Interviewer: The target is a C-type lectin domain-containing protein from Biomphalaria: MRSVSVALMVIFFVQGEDTERNSSRHSRQVIRERNKRYSTIGIWDVKCHRNEGFVIERQADVKMCLFWGLTRDFKIFSAAKADCEAKGARLGVFKGAEKMTILKRKGASAYRHIWIGLDDIKTEGTFVWHDGTILPPSEYRPLYFAENRPDNINGADCVHYSRDLMLLDDHPCHYTYNHVCEKLIS

The starting minibinder is: MTRAERLRAAAEAGRRLLRRVGFDPDSISNDPEDVAIYRQHIKDAKEDGKPDYVRPANAYEAILDDQQQ

Predicted starting complex, target first:
Amino acid sequence: MRSVSVALMVIFFVQGEDTERNSSRHSRQVIRERNKRYSTIGIWDVKCHRNEGFVIERQADVKMCLFWGLTRDFKIFSAAKADCEAKGARLGVFKGAEKMTILKRKGASAYRHIWIGLDDIKTEGTFVWHDGTILPPSEYRPLYFAENRPDNINGADCVHYSRDLMLLDDHPCHYTYNHVCEKLIS
Amino acid sequence: MTRAERLRAAAEAGRRLLRRVGFDPDSISNDPEDVAIYRQHIKDAKEDGKPDYVRPANAYEAILDDQQQ
Repeated sequence: MRSVSVALMVIFFVQGEDTERNSSRHSRQVIRERNKRYSTIGIWDVKCHRNEGFVIERQADVKMCLFWGLTRDFKIFSAAKADCEAKGARLGVFKGAEKMTILKRKGASAYRHIWIGLDDIKTEGTFVWHDGTILPPSEYRPLYFAENRPDNINGADCVHYSRDLMLLDDHPCHYTYNHVCEKLIS
Repeated sequence: MTRAERLRAAAEAGRRLLRRVGFDPDSISNDPEDVAIYRQHIKDAKEDGKPDYVRPANAYEAILDDQQQ
């Protein structure tokens, strides 16, 4: 699979400014509100971008700060998790249709499957996102697990996004795959 | 049909299958290092043996085999 150098298209949104020059009080208020809005919108984004290699992914009202480990340097689950932790992040947590759409869209560029922050290591059969919440069996499909998964065959306690199934699959944690890290921005 | 024609037909069918599941078969590289990764991926999928992995693996294999003739 060819490495695509994504030229970061920094799209500068030039907001249409309502520039009124008649009232000094009105003009100051418009400028303050514009600056406040600009600052609020940009703070989260700036904090994400300061992390080397992390990008902002957006889908509808959802945004994530992600590092896409989609190179030929494949890792077992524990090494992928440790890589994310070394970056001050965690393996990606993709709860909901919008976050799964982000994963599927970028996952098309992966060399292999992609380790994510979901496993049943602590309690077999109980899949826990790495934010600590349980993924209950009633929610497995159609959004998350592929048909007939999880099946826990051969000690398959770790979850990857399957490049081939375009859904989640449980697998033995010693297989080497791509991975994705999520930085929580506060 | 000649062997070459069979390989090309299998590759065309493989490309259609991969597109249906959302993978872009035009992104498959001729770089020998990438081809080796694809071949290992195919081997792993066939060892797994589940039909929903074996079918895409056969598609990848057909595409790679056609590229080599």

Designer: All structures and binding outcomes here are computed predictions, not measurements.

Interviewer: Binder Ala45, in helix 2, has no steady target contact. What does Ala45 to His do?

Designer: The design is predicted to bind more weakly, so the start remains the parent, the design we build on. No reliable binding pose emerges to explain why.

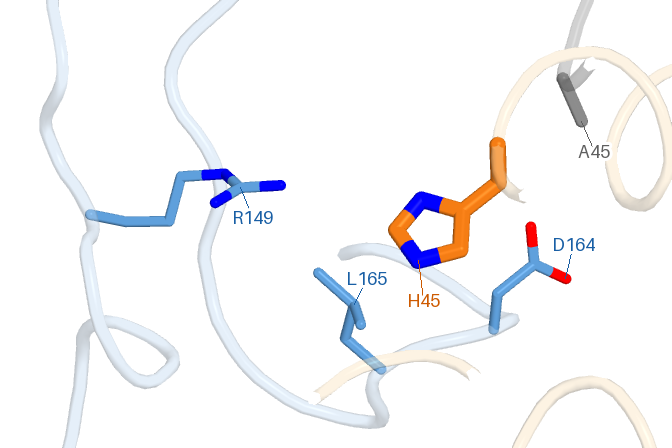
Ala45 to His near target Arg149, Asp164 and Leu165, with the old side chain gray, the new orange and target residues blue. The close-ups each come from a single predicted structure, whose polar contacts are dashed; the text follows the consensus of the predictions, so the two can differ.

Interviewer: In the same helix, Ile37 rests against target Arg72, Phe74 and Tyr111. How about Ile37 to Leu?

Designer: It underperforms in silico, and Ile stays. The binder's placement becomes uncertain; perhaps this patch needs isoleucine's particular branching.

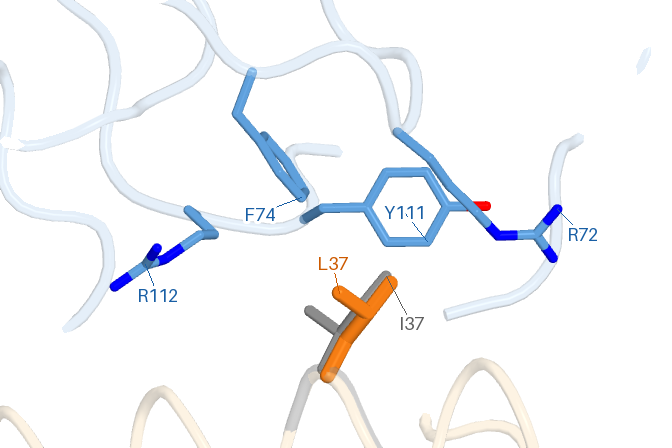
Ile37 to Leu, overlaid on the parent's pose, with target Arg72, Phe74 and Tyr111.

Interviewer: Binder Pro56, in helix 3, touches target Asp164. And Pro56 to Ile?

Designer: That is a better predicted binder and becomes the parent. Ile touches the same residue, so the gain may reflect snugger packing or a steadier helix without proline.

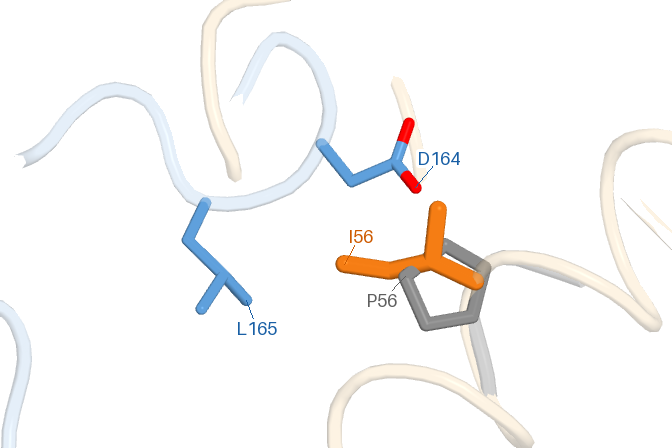
Pro56 to Ile beside target Asp164 and Leu165.

Interviewer: Binder Asp44, in helix 2, forms a salt bridge with target Arg112. What about Asp44 to His?

Designer: It is predicted to bind far more weakly, so Asp stays. No convincing complex forms, plausibly because histidine lacks the negative charge that pairs with arginine.

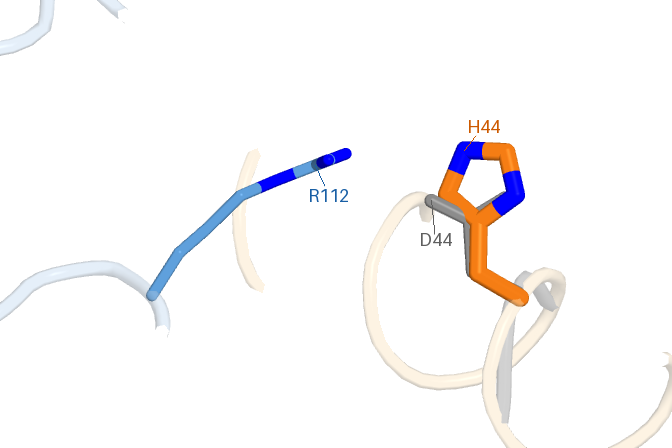
Asp44 to His, overlaid on the parent's pose, with target Arg112.

Interviewer: Suppose we combine Phe23 to Leu, His41 to Gln and Tyr53 to Glu?

Designer: The binder's loop residue Phe23 touches target Arg163, and its His41, in helix 2, contacts target His113 and Asp164. Its Tyr53, in helix 3, lies against target His113, Asp164 and Leu165 and hydrogen-bonds to Ser162 and Asp169. The combination is a far poorer predicted binder and is dropped. It has no dependable pose, and this design alone cannot apportion blame.

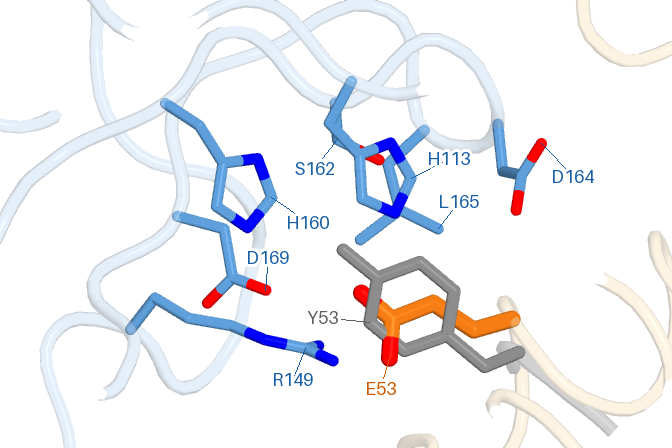
Tyr53 to Glu, overlaid on the parent's pose, with target His113, Ser162, Leu165 and Asp169.

Interviewer: Binder Asp52, in helix 3, pairs with target Arg149 and touches Leu165. How does Asp52 to Glu fare?

Designer: It greatly underperforms in silico, and Asp stays. The pose is unresolved, but since the charge is unchanged, the extra length probably fits badly.

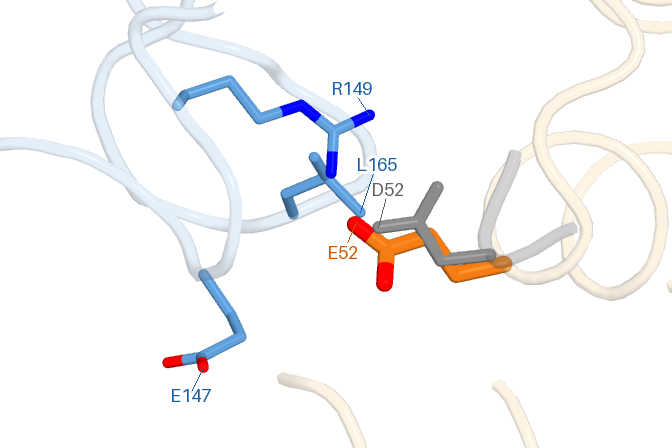
Asp52 to Glu, overlaid on the parent's pose, with target Glu147, Arg149 and Leu165.

Interviewer: Back at binder Ile56, against target Asp164, what does Ile56 to Asn do?

Designer: It makes a much poorer predicted binder, so Ile stays. No clear pose emerges. Asparagine is polar and a weak helix former, and either property could matter.

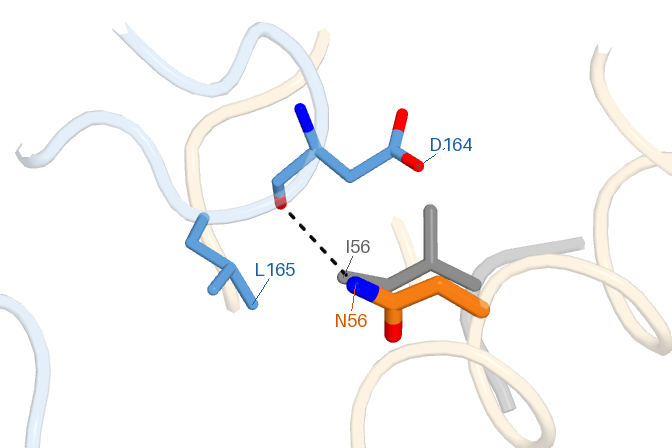
Ile56 to Asn beside target Asp164 and Leu165.

Interviewer: What about Phe23 to Leu alone, where the binder's loop meets target Arg163?

Designer: This design is predicted to bind far more tightly and becomes the parent. Leu sits against target Asp164 and Met166 instead. The smaller side chain may let the binder settle differently: its Ile37, Asp44 and Lys50 gain packing with target Arg112, Tyr175 and Arg149, respectively, while its Asp34 leaves target Tyr111. The triple replacement therefore probably suffered from changing His41, Tyr53 or both.

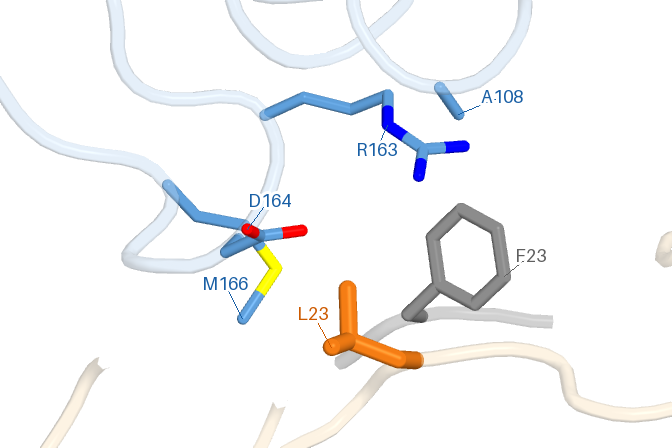
Phe23 to Leu with target Arg163, Asp164 and Met166.

Interviewer: Binder Tyr38, in helix 2, only grazes target Arg163. And Tyr38 to Trp?

Designer: It outperforms the parent in silico and is carried forward. The larger ring lies against Arg163, likely offering its flat charged group more surface. Binder Ser27 and His41 also gain contact with that arginine, though binder Tyr60 loses a hydrogen bond to it.

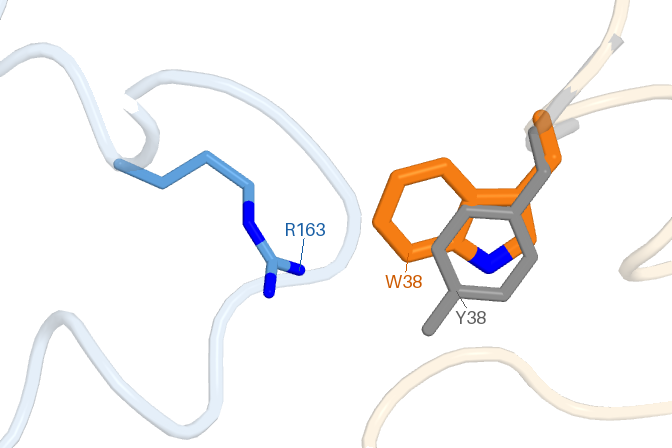
Tyr38 to Trp beside target Arg163.

Interviewer: Binder Ala45 still lacks a steady partner. What does Ala45 to His do in this parent?

Designer: Predicted binding is far weaker, and Ala stays. There is no trustworthy pose; the ring may be hard to accommodate among these neighbors.

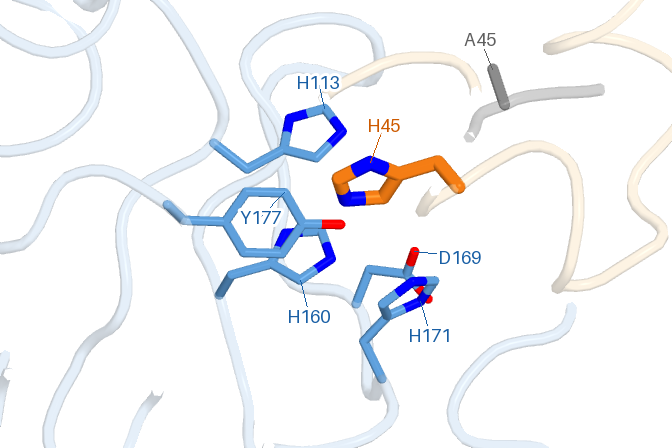
Ala45 to His, overlaid on the parent's pose, with target His113, Asp169 and His171.

Interviewer: Binder Asp44 now touches target Tyr175 besides pairing with Arg112. How about Asp44 to Gln?

Designer: It is a poorer predicted binder and is set aside. Gln merely brushes target Arg112, Tyr175, Thr176 and Tyr177. As with histidine, losing the negative charge is the likely cost.

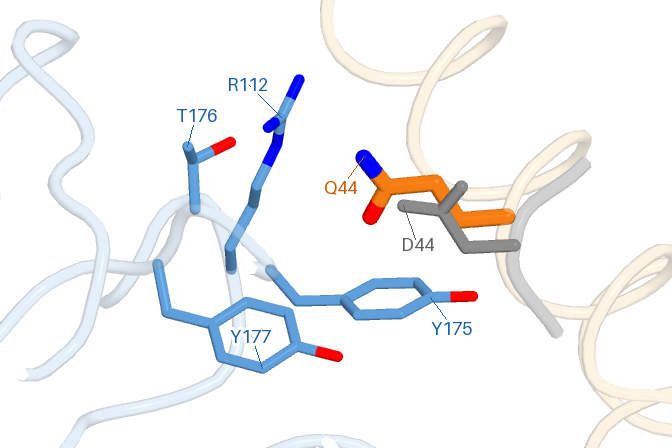
Asp44 to Gln with target Arg112, Tyr175, Thr176 and Tyr177.

Interviewer: What happens with Trp38 to Tyr, Ala45 to His and Asp48 to Ile together in helix 2?

Designer: Beforehand, Trp38 rests on target Arg163, Ala45 has no steady partner, and Asp48 sits near the like charge of target Asp169. The design is predicted to bind more tightly, and all three replacements enter the parent.

Tyr38 hardly reaches Arg163, but His45 lies against target His113 and hydrogen-bonds to Asp164. Ile48 nestles among target Ile153, Asn154, His171 and Pro172, and binder Glu47 gains a hydrogen bond to target Tyr175. Trading repulsion for packing at position 48 may help accommodate His45, although no single replacement can take the credit.

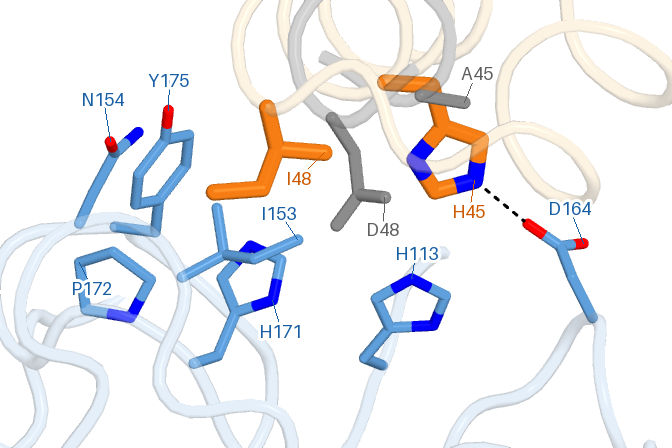
Asp48 to Ile and Ala45 to His with target His113, Ile153, Asp164, His171 and Pro172.

Interviewer: Given that hydrogen bond from helix 2 to target Tyr175, what does Glu47 to Tyr do?

Designer: The design underperforms badly in silico, so Glu stays. Its placement is uncertain; a bulky ring may be unable to reproduce the carboxylate's bond.

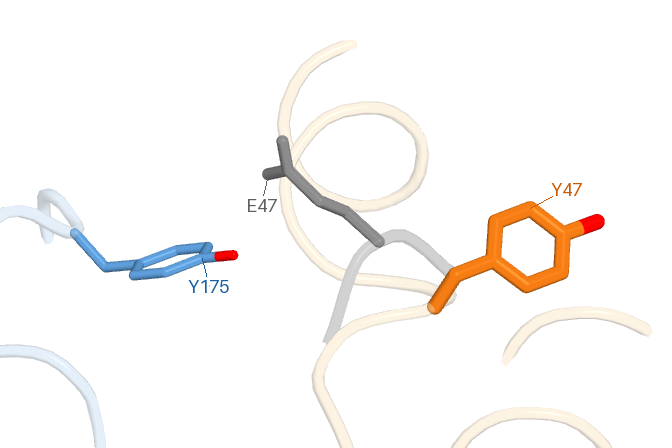
Glu47 to Tyr, overlaid on the parent's pose, with target Tyr175.

Interviewer: Binder Ile56 still leans on target Asp164. And Ile56 to Ser?

Designer: It is predicted to bind more weakly, and Ile stays. Ser hydrogen-bonds to Asp164, but binder His45 and Tyr60 lose their hydrogen bonds to it. Together with proline and asparagine, this suggests a preference for nonpolar bulk here.

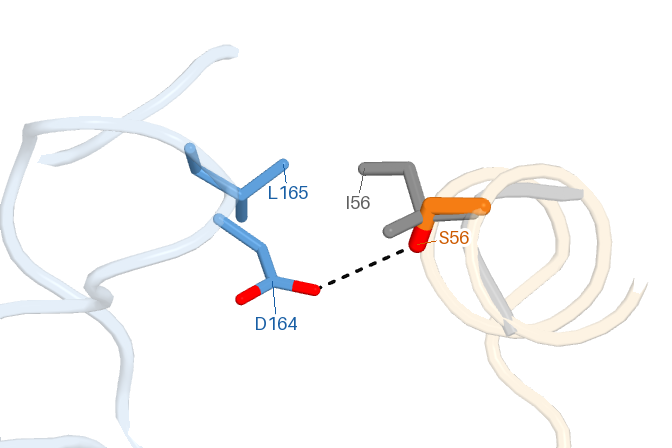
Ile56 to Ser beside target Asp164 and Leu165.

Interviewer: Binder Gln40, in helix 2, just skims target Arg112. What about Gln40 to Tyr?

Designer: A far poorer predicted binder results, so Gln stays. No reliable pose emerges, and the faint original contact doesn't explain so large a loss.

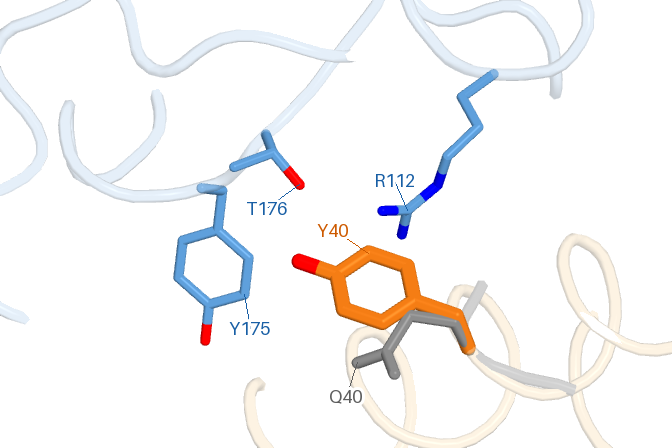
Gln40 to Tyr, overlaid on the parent's pose, with target Arg112, Tyr175 and Thr176.

Interviewer: Binder Ile48 contacts target Ile153, Asn154, His171 and Pro172. How does Ile48 to Gln fare?

Designer: It underperforms in silico, and Ile stays. Of those four partners, Gln keeps only His171, adding a hydrogen bond to it. Both side chains are neutral, so isoleucine's broader packing probably matters beyond simply avoiding repulsion.

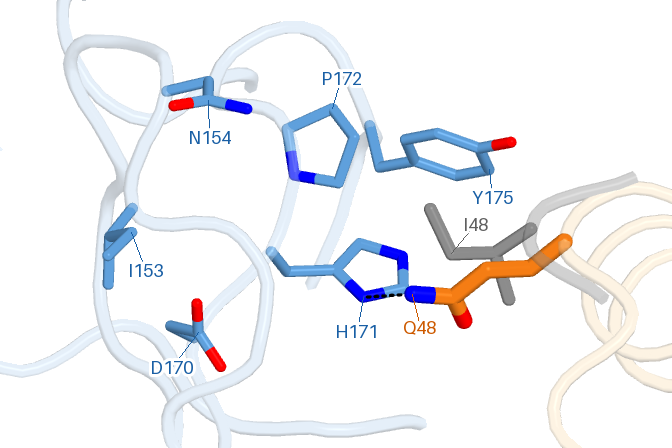
Ile48 to Gln with target Ile153, Asn154, His171 and Pro172.

Interviewer: Binder Gly22, in a loop, scarcely reaches target Met166. And Gly22 to Glu?

Designer: Predicted binding is about the same, and the parent is retained. Glu also only grazes Met166, suggesting a peripheral position.

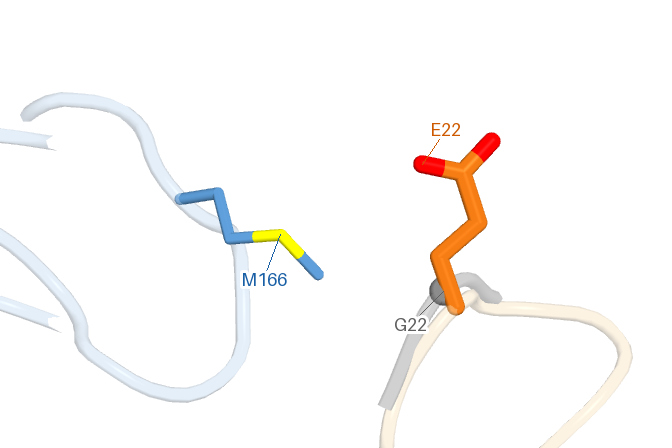
Gly22 to Glu beside target Met166.

Interviewer: Which design ranks best overall?

Designer: The one carrying Phe23 to Leu, Ala45 to His, Asp48 to Ile and Pro56 to Ile. It is predicted to bind far more tightly than the start, with a confidently modelled interface. Its sequence is: MTRAERLRAAAEAGRRLLRRVGLDPDSISNDPEDVAIYRQHIKDHKEIGKPDYVRIANAYEAILDDQQQ

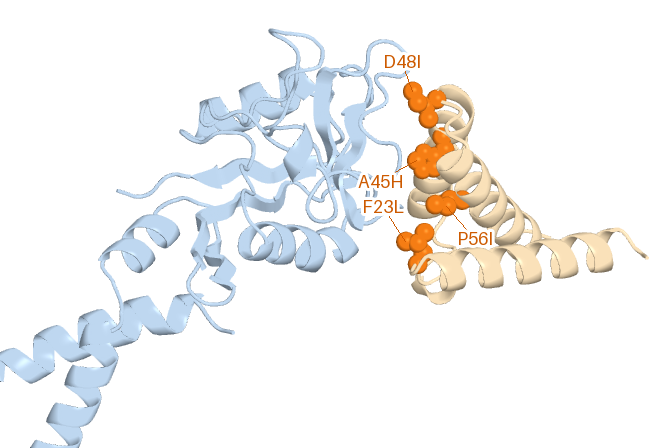
The final complex, with the target pale blue, the binder pale orange and side chains differing from the start as orange spheres.

Interviewer: What does this target want from a binder?

Designer: The predictions favor aliphatic side chains at four binder positions: Leu23 and Ile56 against target Asp164, Ile37 against target Phe74 and Tyr111, and Ile48 against target Ile153 and Pro172. They favor short acidic residues at binder positions 44 and 52, pairing with target Arg112 and Arg149. Binder Asp31, Glu33 and Asp34 also pair with target Arg72, and binder Lys50 with target Asp151 and Asp169, though no replacement tests these.

Rings that both pack and hydrogen-bond fill out the modelled interface: binder His41, His45 and Tyr60 bond to target Asp164, and binder Tyr53 to target Ser162 and Asp169. His45 is favored only in combination, never as a lone replacement.

In the binder, the predictions argue against neutralizing Asp44, lengthening Asp52, swapping Ile37 for Leu, placing polar residues at 48 or 56, introducing tyrosine at 40 or 47, or giving up His41 and Tyr53 together.